A binder for this site on a cystatin domain-containing protein from Coffea faces a problem of mixed chemistry. Greasy loop side chains lie close to charged and polar ones, and covering the first kind risks stripping water from the second.

Target sequence: MAAVVANPHINISEITANMKAEGVQSPEIEAIVKALSDDTIWNTIEGFKGKDMSTQEKMINNMVAGGHLPQVGVPLPTPVNPTDPHVISVAKFAVAKYNDKHGTKLVFNRVNGGLQWKIVIGTLYILVLATQDSKGTYTDYAVVFETFLGQKYLFWYKH

Starting binder: DPEKEVERIRKQKKNWIEFNFQGNKVVKYVEEGSKKLLIFVLENGKWTKKEQDLTDKEVEQMKGDFEELQKQ

Structure prediction before any mutation:
Amino acid sequence: MAAVVANPHINISEITANMKAEGVQSPEIEAIVKALSDDTIWNTIEGFKGKDMSTQEKMINNMVAGGHLPQVGVPLPTPVNPTDPHVISVAKFAVAKYNDKHGTKLVFNRVNGGLQWKIVIGTLYILVLATQDSKGTYTDYAVVFETFLGQKYLFWYKH
Amino acid sequence: DPEKEVERIRKQKKNWIEFNFQGNKVVKYVEEGSKKLLIFVLENGKWTKKEQDLTDKEVEQMKGDFEELQKQ
């Protein structure tokens, strides 16, 4: 039986505290937390593999129709382009920050998929990453906040 | 003339927001015709201006976000 990739146990409390500390507005926090609290968001991102961007957008619209994302009042997330050099730089930042904090030597391989929220003070990225080390290959999960001034913060990482 | 642009933007009914970020006042404005986000930062008494290109979807989403955040 192939192992189903388990949804990460997101520390919503930690991510919420980090958003507040960086000055994210409350309605934007509420929308993002609602999405991240729903396991469907990660299953949706993992389902982006092999799909063009138009199809990925439809999958996001389906989340709105299903009540998993708000319809009005805050920006909806949009799929990232996994090969966009900027998206890759955000992913590499996340892996490097995790390595530094934990004394590990994970190598970034690629972005498998992700979402971005462009909000008032920056962009929140949620990414599913392929990494490796001498022991094997891994699917990792990252939440990175980039301010509109280009400062990056790793809000959460699951290896 | 970023200061005069900010004063003009502050008179608009929609598509802009003003807030403090890291000790500096910031004004953001969605310019629909050009599909640009205009960003003005007040540092040391002087406004500076930056621009970002937006997709059609981003224009509509930011207008909605700004409108919602302007409700108190």

All structures and binding changes here are computed predictions, and none has been checked by measurement.

The binder's strands set F19, F21, V26 and I39 against target F148, while its second helix runs past target P75, K118 and V120. Each mutant is compared with the baseline, the best design so far.

## Mutant 1: E7K and M62R

If E7K and M62R are made, binding is likely to be poorer. Binder E7, in the first helix, has no steady target contact, while M62 in the second rests against target K118. Arginine could repel that lysine, but the mutant has no reliable modelled placement, and neither substitution is tested alone.

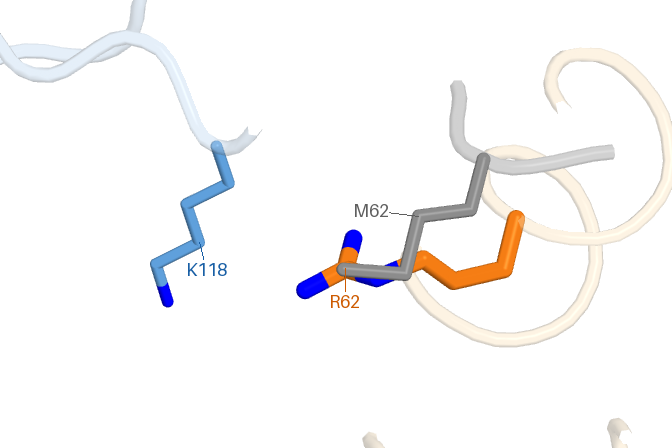
M62R near target K118, with the old side chain gray, the new one orange and target residues blue. Dashes in these pictures mark polar contacts in a single prediction; some don't hold up in repeat predictions, and the text doesn't count them.

## Mutant 2: E68D and L69A

With E68D and L69A, affinity will probably fall sharply. Late in the second helix, binder E68 only grazes target G73, whereas L69 lies against target Q25, P27 and V120. No dependable complex emerges. Shrinking leucine to alanine plausibly removes useful nonpolar contact, though the shorter acid may contribute.

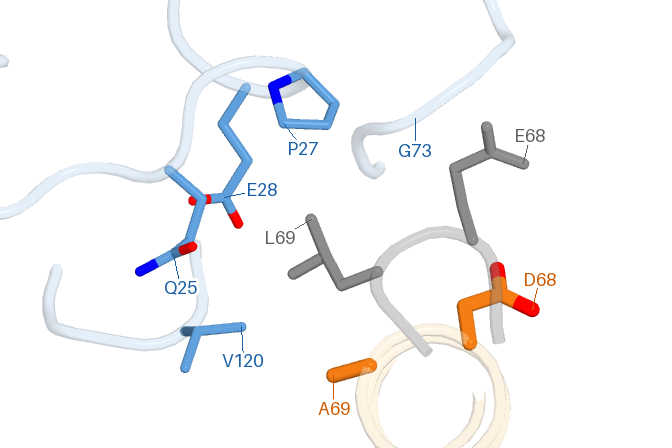
L69A and E68D with target Q25, P27, E28, G73 and V120.

## Mutant 3: F21Q and Q61M

For F21Q with Q61M, predicted binding shows a large loss against the baseline. Binder F21, on the first strand, nestles among target I121, T147, F148 and L149; helical Q61 meets target P75 and L76. The new contacts are uncertain, but a polar amide seems a poor replacement for a ring in such greasy surroundings.

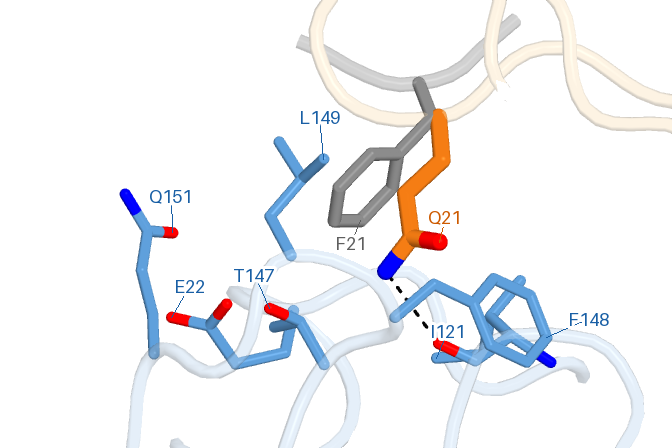
F21Q among target I121, T147, F148 and L149.

## Mutant 4: F19W

Upon F19W, the complex is predicted to form far less readily. Binder F19, also on the first strand, touches target V120, I121 and F148. Tryptophan remains aromatic, yet the mutant cannot be placed with confidence, suggesting that the larger indole does not fit.

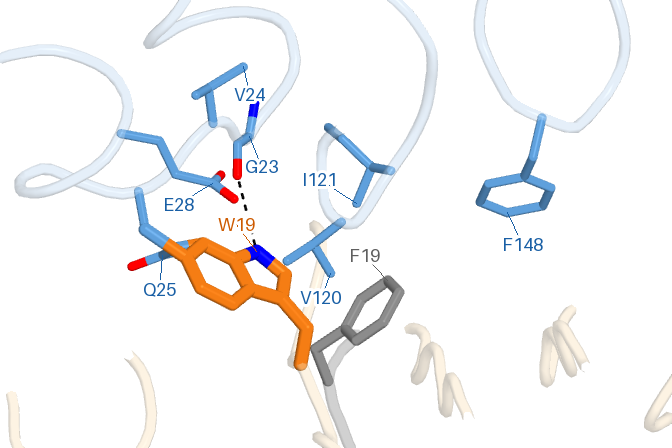
F19W with nearby target residues, including V120, I121 and F148.

## Mutant 5: F19M and F21K

Carrying F19M and F21K, the binder is expected to underperform the baseline badly. Both original rings press on target I121 and F148. Their replacements have no trustworthy position; presumably the strand loses its flat packing surfaces and brings a charge to a nonpolar patch.

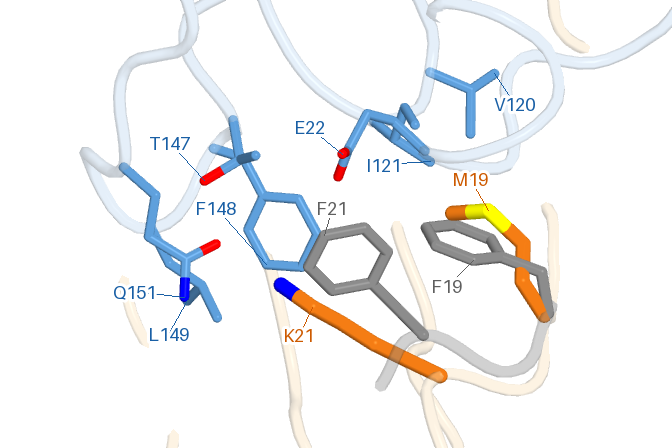
F21K and F19M, overlaid on the earlier design's pose, near target V120, I121, F148 and L149.

## Mutant 6: E58W

If E58W is made, binding is likely to be much poorer. Binder E58, in the second helix, lies along target K118 and forms a salt bridge with it. Tryptophan removes the charge and adds bulk, and without a reliable complex we cannot separate these effects.

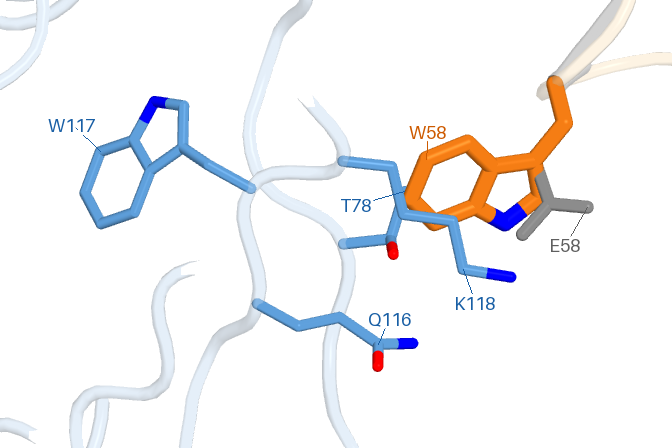
E58W, overlaid on the earlier design's pose, near target T78, Q116, W117 and K118.

## Mutant 7: F19W and I39V

With F19W and I39V, affinity will probably drop steeply. Binder F19 and third-strand I39 both contact target F148. A smaller neighbor can sometimes make room for a larger ring, but valine brings no evident rescue, and the binding geometry is again unresolved.

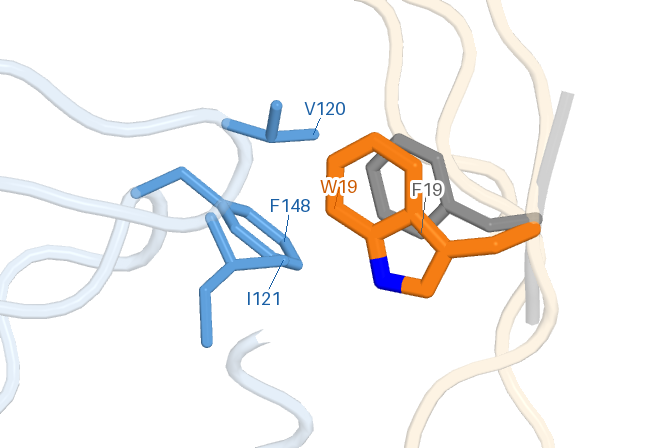
F19W beside target V120, I121 and F148.

## Mutant 8: Q61I

For Q61I, predicted binding shows a gain over the baseline. In the binder's second helix, glutamine touches target P75 and L76, while isoleucine touches only L76. The benefit may therefore lie in the kind of contact: a hydrocarbon meets this nonpolar loop without the cost of dehydrating an amide. Q61I is carried forward.

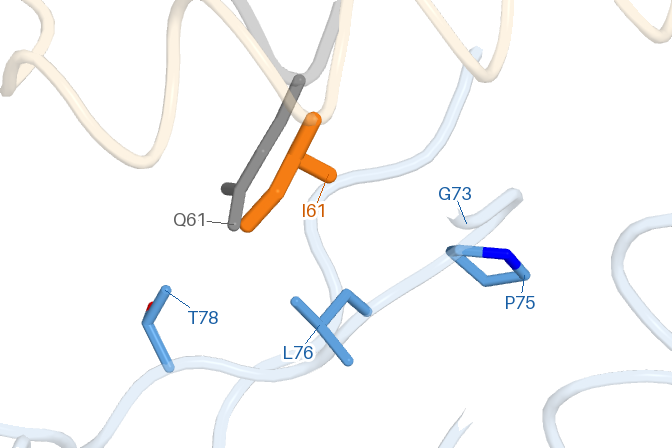
Q61I beside target G73, P75, L76 and T78.

## Mutant 9: F21L and L69V

Upon F21L and L69V, the complex is expected to form much less readily. Binder F21 sits by target I121 and F148, and L69 by target Q25, P27, E28 and V120. Both replacements are hydrophobic but smaller. Their contacts cannot be assigned, though the loss suggests that size or shape matters in at least one place.

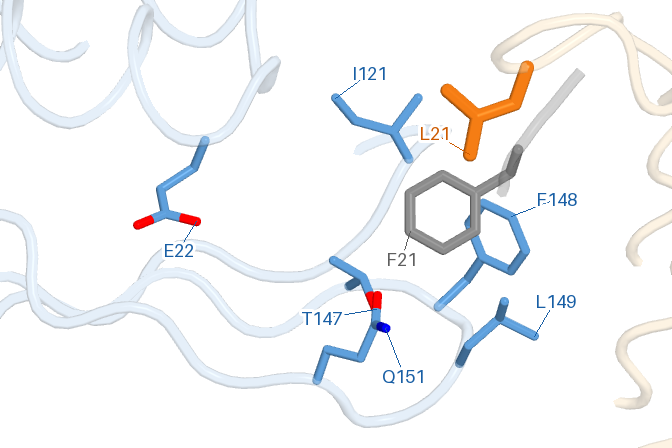
F21L among target I121, T147, F148 and L149.

## Mutant 10: L69Y

With L69Y, the binder is predicted to fall far short of the baseline. Leucine's contacts with target Q25, P27, E28 and V120 give way to an uncertain arrangement. A long, rigid phenol may not fit where a compact aliphatic group does.

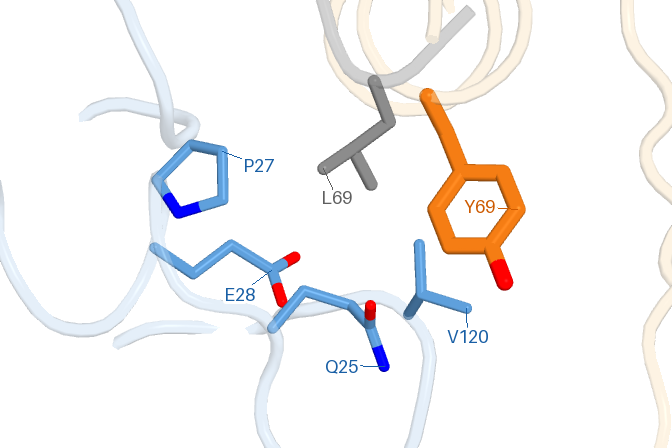
L69Y near target Q25, P27, E28 and V120.

## Mutant 11: K28H and F66M

If K28H and F66M are made, binding is likely to be better. On the binder's second strand, histidine keeps lysine's hydrogen bond to the target V120 backbone and its contact with target F148, and adds packing against V120. In the second helix, M66 only brushes that valine, which F66 rested against.

Elsewhere, binder F21 reaches target V24, and binder Q22 gains hydrogen bonds to target Y153 and the E22 backbone. Binder K57 loses a hydrogen bond to target N61, binder E58 its salt bridge, and binder I61 its contact with target L76. The interface seems to resettle, so neither substitution can take sole credit. Both join the baseline.

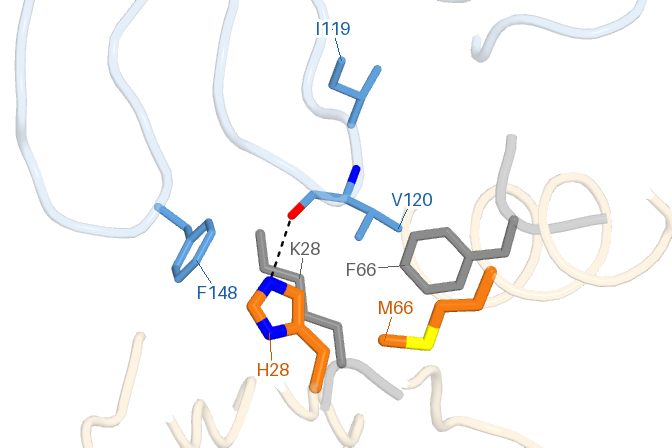
K28H and F66M around target I119, V120 and F148.

## Mutant 12: Q22P and D65E

With Q22P and D65E, affinity will probably decrease greatly. Proline cannot reproduce the hydrogen bonds from binder loop residue Q22 to target E22, Q151 and Y153. Binder D65 bonds to the target V120 backbone close to target E28, so a longer acid might disturb that bond or increase repulsion. No credible complex is available to distinguish these explanations.

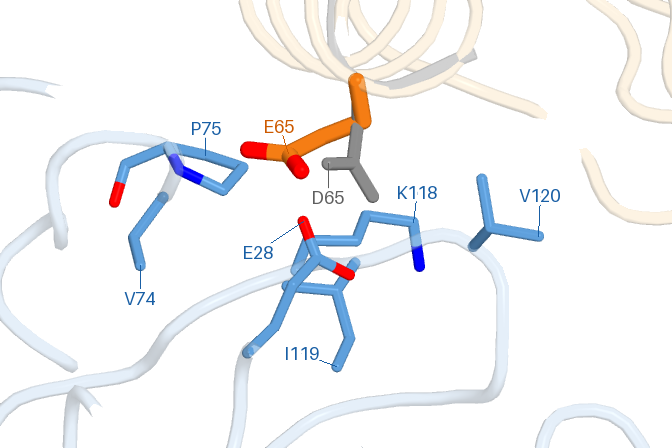
D65E, overlaid on the earlier design's pose, near target E28, P75, I119 and V120.

## Mutant 13: Q52V and L54Y

For Q52V with L54Y, the computed result is a large loss of binding. Binder Q52, on the fourth strand, hydrogen bonds to the target F148 backbone; valine makes no lasting contact. In the following loop, tyrosine lies against target K118, which leucine hardly reached, and binder E58 regains its salt bridge. The lost backbone bond may outweigh both additions.

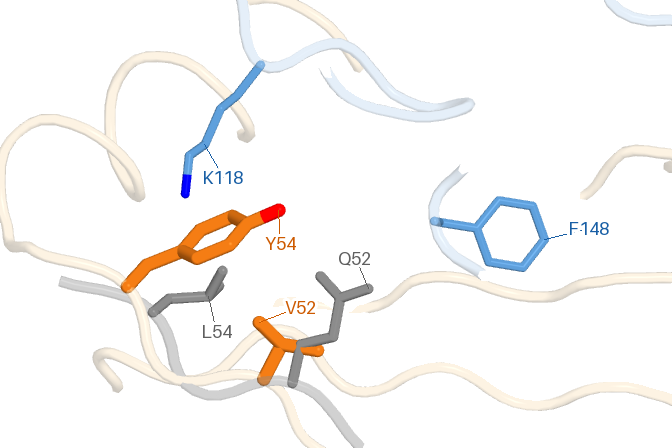
Q52V and L54Y with target K118 and F148.

## Mutant 14: H28N

Upon H28N, the complex is predicted to form far less readily. Asparagine loses the hydrogen bond to the target V120 backbone and merely skims V120 and F148. Binder K57 also leaves target T78. Histidine's ring apparently supplies reach and packing surface that the small amide lacks.

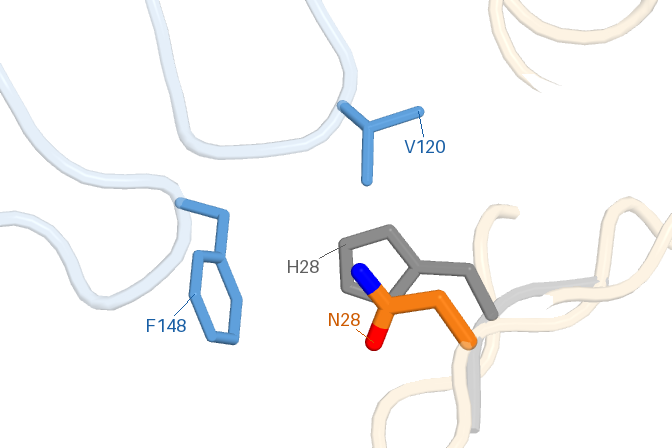
H28N beside target V120 and F148.

## Mutant 15: E58S and I61K

Carrying E58S and I61K, the binder is expected to perform far below the baseline. Binder E58 contacts target K118, and binder I61 now rests on target P75. The mutant's placement is unclear, but removing an acid near a lysine and putting a charge against proline could each be costly.

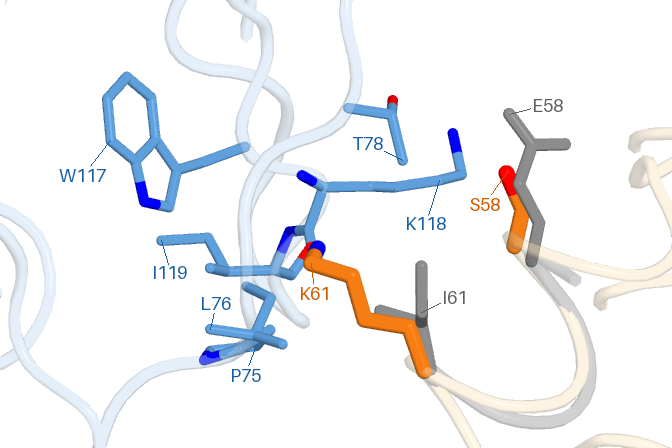
I61K and E58S, overlaid on the earlier design's pose, near target P75, L76 and K118.

## Mutant 16: L69Y

If L69Y is made on the present baseline, binding is likely to be much poorer. Leucine here touches target E28 and V120, whereas tyrosine finds no steady partner, and binder E68 loses contact with target G73. The ring seems to loosen this end of the helix from the target.

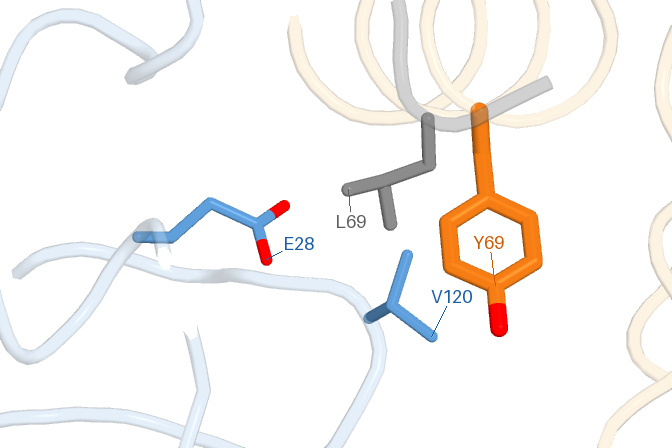
L69Y near target E28 and V120.

## What the target wants

The best design carries K28H, Q61I and F66M and is predicted to bind far better than the start, with a confidently modelled interface.

Final binder: DPEKEVERIRKQKKNWIEFNFQGNKVVHYVEEGSKKLLIFVLENGKWTKKEQDLTDKEVEIMKGDMEELQKQ

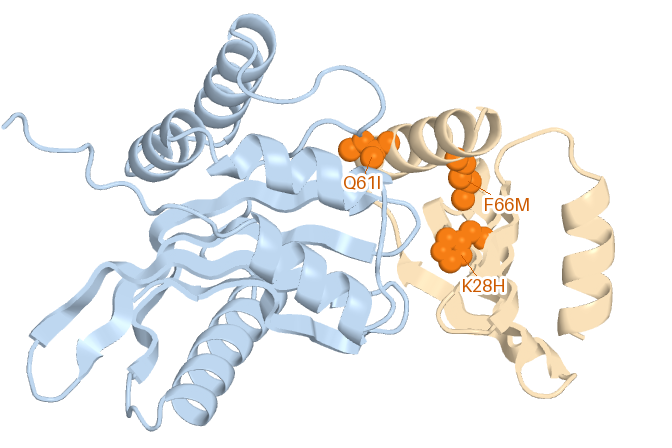
The whole final complex, with the target pale blue, the binder pale orange and side chains changed from the start as orange spheres.

The predictions favor a close nonpolar fit around target V120, I121 and F148, with phenylalanine at binder positions 19 and 21. Along the binder's helix they favor isoleucine at 61, leucine at 69, and retaining E58 and M62 beside target K118. Hydrogen bonds to the target backbone from binder Q22, H28, Q52 and D65 complete the interface. Single substitutions support the choices at 19, 28, 58, 61 and 69; the others rest on paired changes and are less certain.

The same predictions argue against larger aromatics at binder positions 19, 58 and 69 and a small amide at 28. More tentatively, they disfavor smaller side chains at 21 and 69, positive charge at 21, 61 or 62, and trading a backbone hydrogen bond for extra packing.